# An antibody Fv against a Methanohalobium TrmB regulator

The binder covers a mostly helical surface of TrmB, a transcriptional regulator from Methanohalobium. Acidic side chains run along this surface, mixed with asparagines, a few basic residues and some nonpolar patches.

Target: MIDFACKEFELDDVLKCALNLTKSELDIMNYFLRDTDRWVTTENIATELKLDLSTVQKAVKKLHSNEVLKRSQNNLDNGGYVYIYRIYSRREIKNLIMDIVYTWVNRVDNELDQWIMGEQDKQYSKSEKAPI

Starting antibody: VH: QVQLQQPGAELVKPGASVKLSCKASGYVNNYLAMHWVKQRPGHGLEWIGEIIIKLGLTNYNEKIQKKATLTADKSSSTAFMQLSSLTSEDSAVYYCARLDRSLRENVWGAGTTVTVSS VL: DILLTQSPAILSVSPGERVSFSCRASQSVETDLHWYQQRTNGSPRLLIKYAERLESGIPSRFSGSGSGTDFTLSINSVESEDIANYYCQQTFSSVYTFGSGTKLEIK

Backbone model:
């Protein structure tokens, strides 16, 4: 959890926390953000970032399932196919992140309300309140 | 996953006011906007405005701001729209909708039919 | 306010034909343009978000394209269940607006 009480946020911190990304997943997202008009394969990314292909595949799958990346399919001459990926616009990413932030705010509010209700139910026990 | 419940119909007289309700239930997030949309018979959709129920924050279509007032009761997760000084132009179906910014949530109520008739 | 002009007002096509709906904005809305279907006596239903993104559960015969001021919704093979009114909506401005709508009829 980012301690935001007396700290400044960088964009990377916002992306990492809102989308629950590892460092390598964030690096892959930032690769896409360098050129939002480009379609790439996971092999391209693995080569350019010098990352293991399976790591890139897992990260790209996560980013796609979270609606950060769109996916298309290029059919190969031999009957197989390869997926290509492109990031959504920065405005779309902002809107997604803001919805995630407000979902988190709502969950915190609900948890604190439940904590308040639990204290009222146990007032005769005189137990100390747990943080969080 | 949110469900929106609106009354089916309201019959009102010219010059009167009416207060329409939209109750959210299920997986409710009151930090997200509730939108209101008007549709007159044989006409298209007209965005009226939005309210964030938890915060009471509103944003209106400027052309109709004096006609409609958006309010909320956060304890019941209910949005309200009051329409004042009703005329025949206000006879319409009024929808509430939960639409987040990414449109990952896009849920519409069934609408309330308001009929302004003497 | 950003005006959205839809044309034509009525499309009448045979089953299986390709059909296209046009939406033109009075100023750029980038890609913040969405398409809705509304059947008789029904609530609006989201089809396409952000110009080209097909909503989950919507048949793949629907597609969207465009950016800036000119946008197109297409059905590549019209089915009888597609009889409805179709509306575009912009969310680029703080004041949202809808297009005038296009009615699809099947002959």
């Amino acid at each position: 959890m980012i301690d935001f009480a007396c700290k400044e946020f960088e964009l990377d911190d916002v992306l990492k926390c809102a989308l629950n990304l590892t460092k390598s997943e964030l690096d892959i997202m930032n690769y896409f953000l360098r050129d939002t008009d480009r379609w790439v394969t996971t092999e391209n990314i693995a080569t350019e970032l010098k990352l293991d292909l399976s790591t890139v595949q897992k990260a790209v799958k996560k980013l796609h399932s979270n609606e950060v990346l769109k996916r298309s399919q290029n059919n190969l001459d031999n009957g197989g196919y390869v997926y290509i990926y492109r990031i959504y616009s920065r405005r779309e990413i902002k809107n997604l992140i803001m919805d995630i932030v407000y979902t988190w705010v709502n969950r915190v509010d609900n948890e604190l309300d439940q904590w308040i209700m639990g204290e009222q139910d146990k007032q005769y026990s005189k137990s100390e309140k747990a943080p969080i | 996953q949110v469900q929106l419940q609106q009354p089916g119909a309201e019959l009102v007289k010219p010059g009167a006011s009416v207060k329409l309700s939209c109750k959210a239930s299920g997986y409710v997030n009151n930090y997200l906007a509730m939108h209101w949309v008007k549709q007159r018979p044989g006409h298209g959709l007209e965005w009226i405005g939005e309210i964030i129920i938890k915060l009471g924050l509103t944003n209106y279509n400027e052309k109709i701001q004096k006609k409609a007032t958006l309010t909320a009761d956060k304890s019941s997760s209910t949005a309200f729209m009051q329409l004042s000084s009703l005329t025949s132009e206000d006879s319409a179906v009024y929808y509430c909708a939960r639409l987040d910014r990414s449109l990952r949530e896009n849920v519409w109520g069934a609408g309330t039919t308001v009929t302004v008739s003497s | 306010d950003i005006l959205l002009t839809q044309s034509p007002a009525i499309l009448s096509v045979s089953p299986g034909e390709r059909v296209s709906f046009s939406c033109r904005a009075s100023q750029s809305v980038e890609t913040d343009l969405h398409w809705y279907q509304q059947r008789t006596n029904g609530s609006p239903r989201l089809l396409i978000k952000y110009a080209e993104r097909l909503e989950s559960g919507i048949p793949s015969r629907f597609s969207g394209s465009g950016s800036g001021t000119d946008f197109t919704l297409s059905i590549n093979s019209v089915e009888s269940e597609d009889i409805a009114n179709y509306y575009c909506q912009q969310t680029f401005s703080s004041v949202y607006t809808f297009g005038s709508g296009t009615k699809l009829e099947i002959k």

Every structure and binding outcome here is computed rather than measured. H: and L: mark heavy- and light-chain residues, numbered sequentially along each chain, and target residues have no prefix. Each step modifies the incumbent, the best design so far.

## Step 1: H:K54Y and L:R53I

H:K54, in CDR-H2, forms a salt bridge with D109. L:R53, in CDR-L2, pairs with E67 and E92 and rests against Y88. Following these substitutions, the predicted complex is far less stable. No reliable pose emerges, plausibly because neither replacement can complement a negative charge.

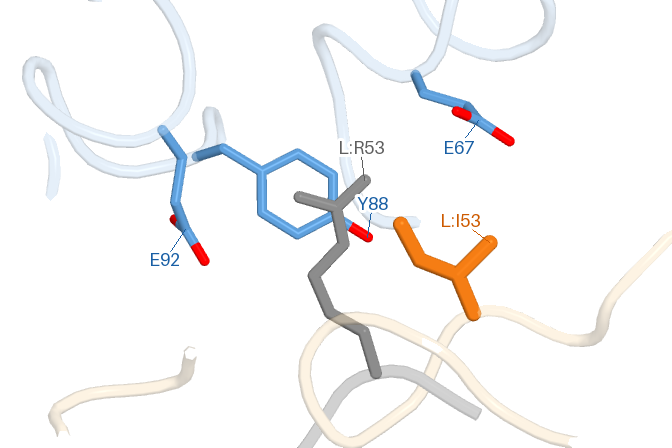
L:R53I near E67, Y88 and E92, with the old side chain gray, the new one orange and target residues blue. Dashes in these pictures mark polar contacts in a single prediction; a bond that most other predictions lack is treated as absent in the text.

## Step 2: H:N29S and H:Y31N

In CDR-H1, H:N29 hydrogen-bonds to the Y102 backbone and touches N106. H:Y31 lies against Y102, V105, N106 and D109, hydrogen-bonding to the last. Carrying both substitutions, the modelled complex appears far less stable than the incumbent. Its placement is uncertain, and the smaller side chains probably leave this helix poorly covered.

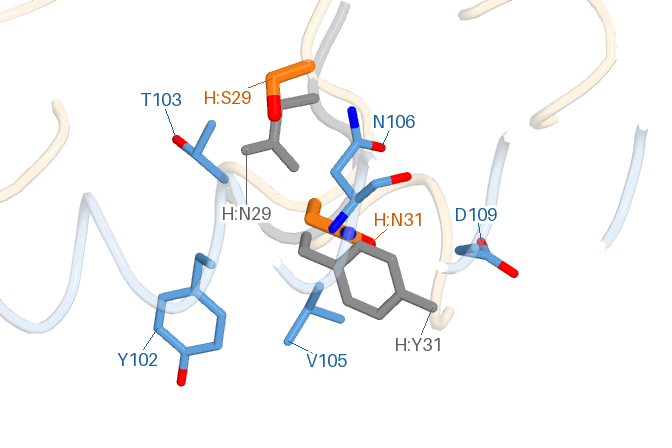
H:N29S and H:Y31N beside Y102, V105, N106 and D109.

## Step 3: H:Y31Q and L:R53E

These replace the ring covering V105 and N106 and the arginine bridging E67 and E92. Bearing them, the antibody is predicted to bind far less strongly. There is no trustworthy pose, but glutamine lacks a broad packing face, and glutamate would likely repel the two acids.

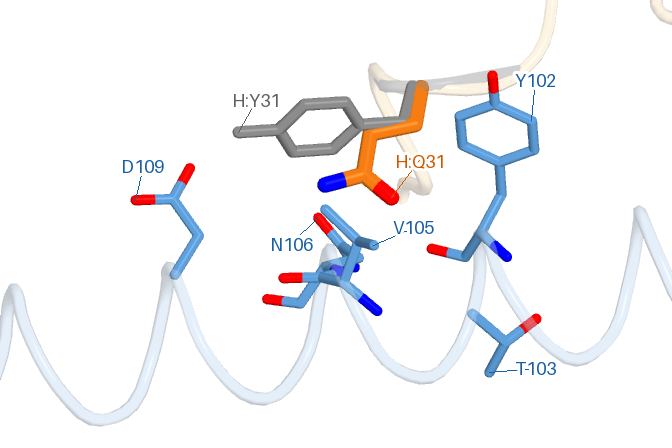
H:Y31Q, laid onto the incumbent's pose, near Y102, V105, N106 and D109.

## Step 4: H:Y31R and H:R101F

H:Y31 packs along the helix bearing D109. H:R101, in CDR-H3, touches N95 and Y102 and holds D99 through a salt bridge and a backbone hydrogen bond. Consider this pair, which greatly worsens predicted binding. The antibody finds no convincing position, suggesting that ring and charge cannot simply trade places.

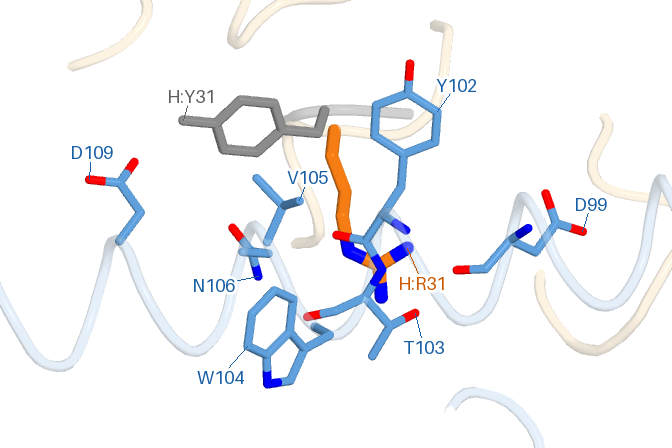
H:Y31R, laid onto the incumbent's pose, near Y102, V105, N106 and D109.

## Step 5: L:D32Y and L:R53N

L:D32, in CDR-L1, pairs with R91, while L:R53 pairs with E67 and E92. Following these substitutions, the computed complex is far less stable. The pose is again unresolved, perhaps because two complementary charges disappear together. The starting design remains the incumbent.

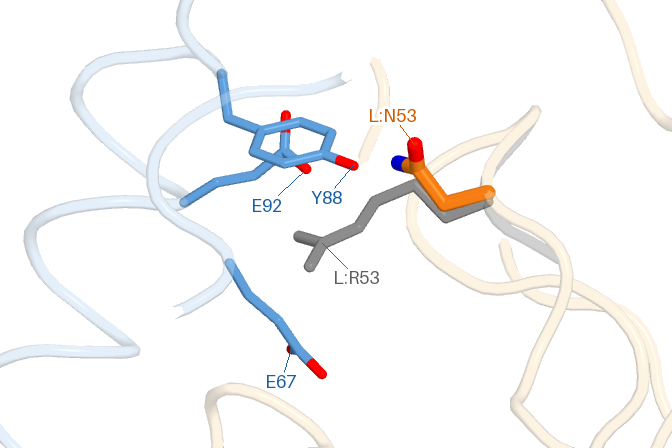
L:R53N, laid onto the incumbent's pose, near E67, Y88 and E92.

## Step 6: H:R104Y and L:T31R

H:R104, in CDR-H3, packs against E67 and L96, while L:T31, in CDR-L1, only grazes S89 and E92. Carrying both substitutions, the modelled complex appears less stable than the incumbent. The tyrosine makes no lasting contact, and the new arginine sits near the like-charged R86. Both effects may outweigh a new salt bridge between L:E52 and R86.

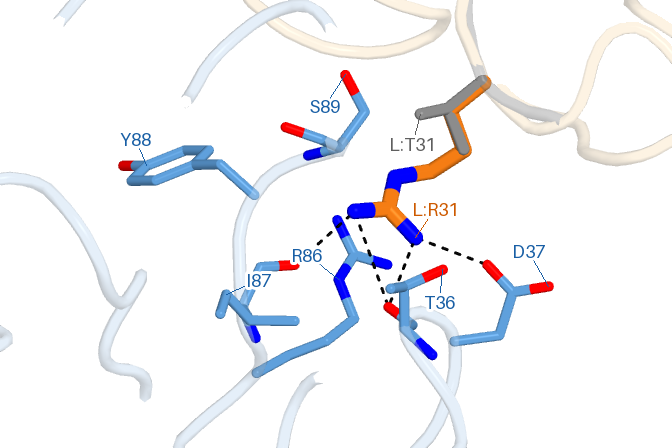
L:T31R near R86, Y88 and S89, with the old binder laid onto the new pose.

## Step 7: H:R101K and L:D32E

H:R101 contacts N95, D99 and Y102, and L:D32 pairs with R91. Bearing these charge-preserving substitutions, the antibody is predicted to bind more strongly and becomes the incumbent.

L:E32 keeps the salt bridge and also packs against R91, probably thanks to its extra methylene. H:K101 retains the N95 packing and backbone bond to D99, but loses the salt bridge and the Y102 contact. H:R104 and L:R53 also lose contacts with E67, so the contacts explain the gain only in part.

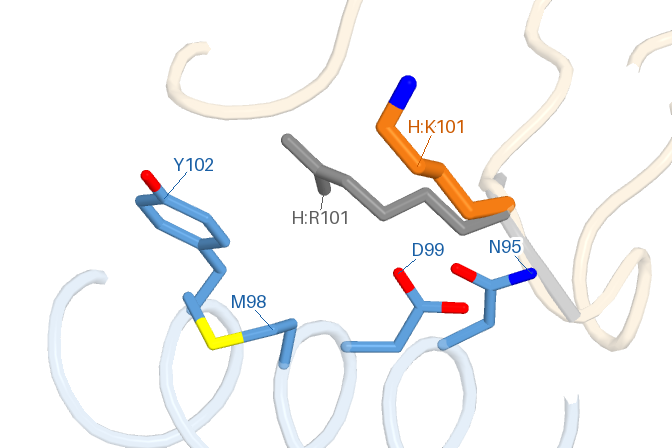
H:R101K beside N95, D99 and Y102.

## Step 8: H:Y31W and H:D100T

H:Y31 now packs against V105, N106 and D109 and hydrogen-bonds to D109. H:D100, in CDR-H3, presses against the similarly charged D99. Consider this pair, which improves predicted binding and is carried forward.

Tryptophan preserves those contacts with a larger ring, while threonine hydrogen-bonds to D99. Relief of charge repulsion is a likely contributor, although neither substitution is tested alone.

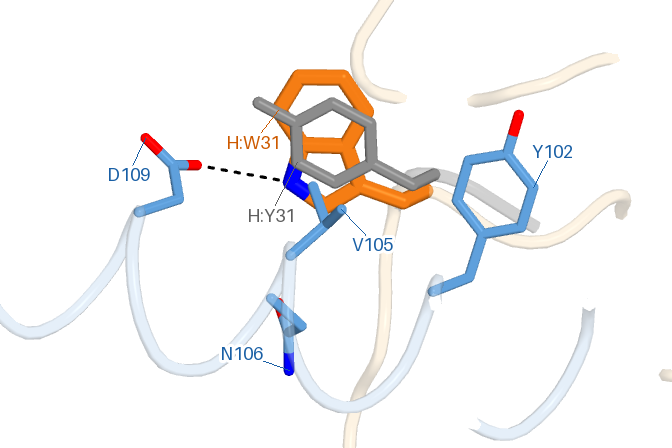
H:Y31W beside Y102, V105, N106 and D109.

## Step 9: H:K54N and H:S102Q

H:K54 pairs with D109, and H:S102, in CDR-H3, hydrogen-bonds to D99 through both backbone and side chain. Following these substitutions, the predicted complex is less stable. Asparagine only brushes D109. Glutamine keeps the backbone bond, packs against N95 and L96 and hydrogen-bonds to E67. Those gains apparently cannot repay the lost salt bridge and serine hydroxyl.

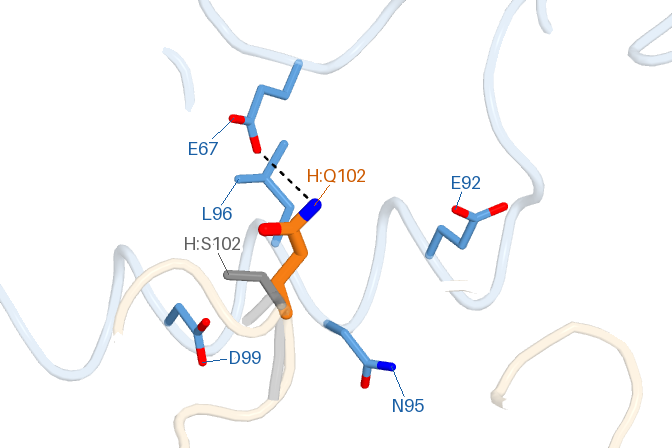
H:S102Q among E67, N95, L96 and D99.

## Step 10: H:V28L and H:N29L

In CDR-H1, the H:V28 backbone hydrogen-bonds to N106, while H:N29 touches N106 and bonds to the Y102 backbone. Carrying two leucines, the modelled complex appears less stable than the incumbent.

H:L28 hardly reaches N106, and H:L29 packs against T103 and N106 without a hydrogen bond. New bonds link H:Y27 and H:N30 to N106, and L:E32 to N95, but the original arrangement seems to fit better.

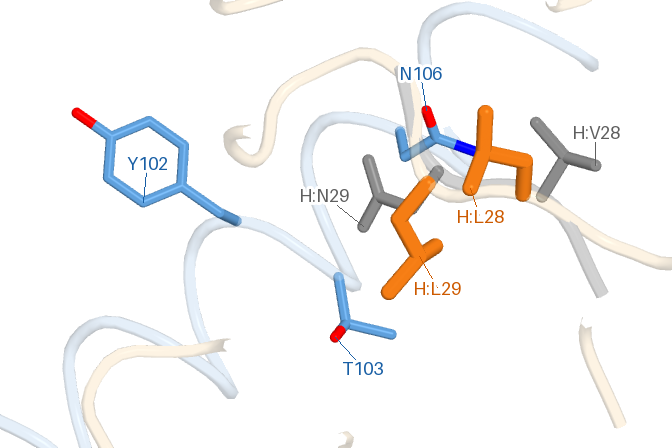
H:V28L and H:N29L beside Y102, T103 and N106.

## Step 11: L:T31N and L:Y50R

L:T31 skims S89 and E92, while L:Y50, in CDR-L2, packs against E92 and hydrogen-bonds to N95. Bearing both substitutions, the antibody is predicted to bind far less strongly.

Asparagine hydrogen-bonds to E92, and arginine packs and pairs with it. However, the N95 bond disappears, and L:R53 loses its E92 salt bridge while settling against E67. The new arginine may merely displace an existing partner.

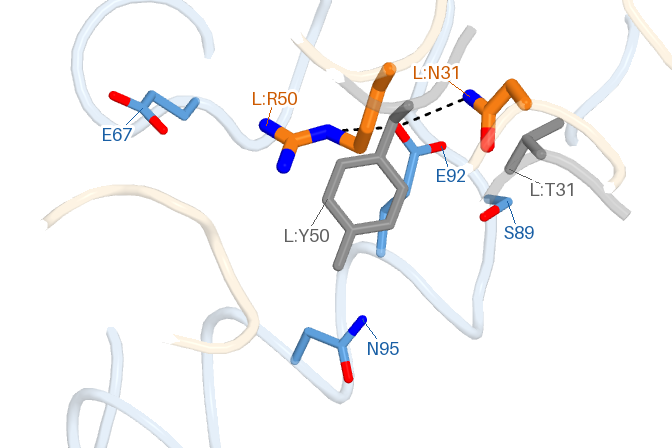
L:T31N and L:Y50R near E67, S89, E92 and N95.

## Step 12: H:S102K and L:T31H

H:S102 bonds to D99 through backbone and hydroxyl, and L:T31 lightly touches S89 and E92. Consider this pair, which sharply worsens predicted binding.

Lysine packs against L96 but keeps only the backbone bond to D99, and histidine hydrogen-bonds to K70. Meanwhile, L:E30 loses its salt bridge to R91, L:E32 its packing there, and L:Y50 its bond to N95. The bulkier residues probably shift the light chain.

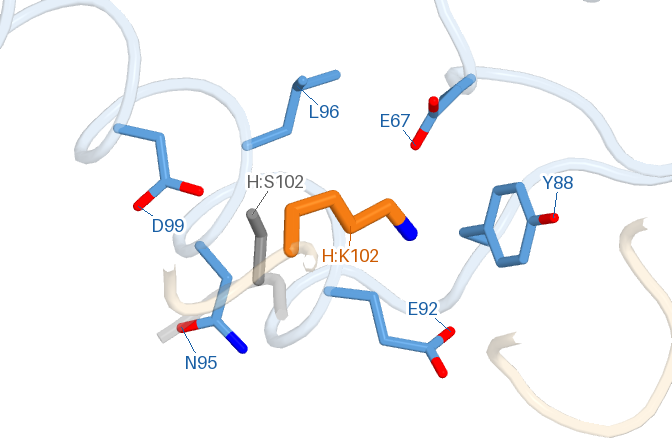
H:S102K among E67, N95, L96 and D99.

## Step 13: H:K54G and L:T31S

H:K54 pairs with D109, while L:T31 sits at the edge of S89 and E92. Following these substitutions, the computed complex is less stable. Neither smaller residue holds a steady contact. H:K74 takes over the D109 salt bridge, but H:W31 loses its hydrogen bond there, suggesting an imperfect replacement.

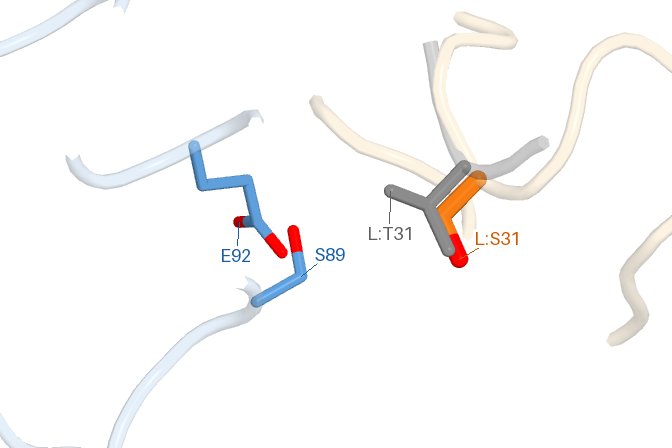
L:T31S near S89 and E92.

## Step 14: H:L32Q and H:L57K

H:L32, in CDR-H1, packs against Y102, while H:L57, in CDR-H2, has no persistent target contact. Carrying both substitutions, the modelled complex appears more stable than the incumbent and replaces it.

Glutamine only grazes D99 and Y102, and lysine makes no steady contact, so the contacts do not explain the gain. Added positive charge might suit this acidic surface from a distance.

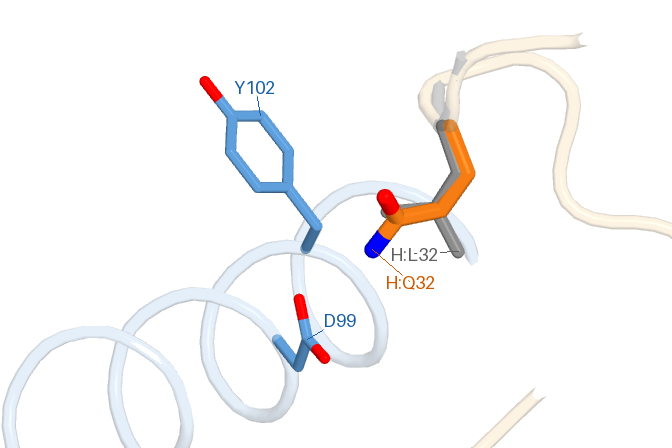
H:L32Q beside D99 and Y102.

## The resulting design

The best design combines H:Y31W, H:L32Q, H:L57K, H:D100T, H:R101K and L:D32E. Its interface is confidently modelled, and its predicted binding is far better than that of the starting antibody.

Final antibody: VH: QVQLQQPGAELVKPGASVKLSCKASGYVNNWQAMHWVKQRPGHGLEWIGEIIIKLGKTNYNEKIQKKATLTADKSSSTAFMQLSSLTSEDSAVYYCARLTKSLRENVWGAGTTVTVSS VL: DILLTQSPAILSVSPGERVSFSCRASQSVETELHWYQQRTNGSPRLLIKYAERLESGIPSRFSGSGSGTDFTLSINSVESEDIANYYCQQTFSSVYTFGSGTKLEIK

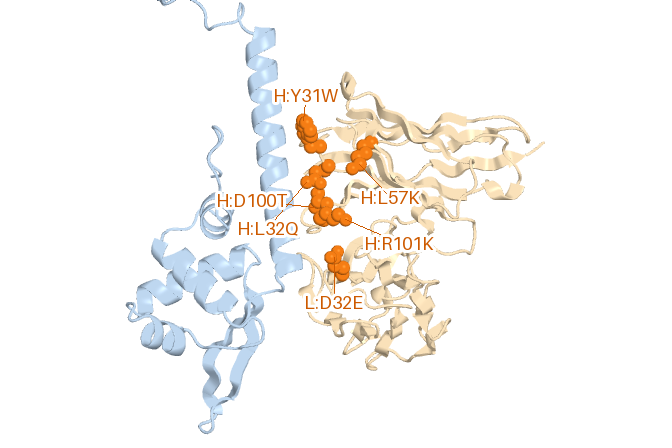
The whole final complex, with the target pale blue, the binder pale orange and the changed side chains as orange spheres.

## What this target wants

Because every substitution comes paired with another, individual preferences are inferences. Along the helix from Y102 to D109, the predictions favor a large aromatic hydrogen-bond donor at H:31, asparagine at H:29 and lysine at H:54 facing D109. Around D99, they favor small hydroxyl residues at H:100 and H:102, with lysine at H:101. The neighboring H:R104 covers L96, pairs with E67 and bonds to the N66 backbone.

On the light chain, the favored pattern matches charges: L:E30 and L:E32 meet R91, L:K49 meets E67, L:E52 meets K70, and L:R53 meets E92. L:F92 packs against R91, L:Y50 spans E92 and N95, and L:T31 hydrogen-bonds to E92 in the final model.

The predictions argue against an acid beside D99, removing the positive charge at H:54 or L:53, replacing the ring at H:31 or L:50 with a nonaromatic residue, and enlarging H:102 or L:31. New contacts are a poor bargain when they displace established ones.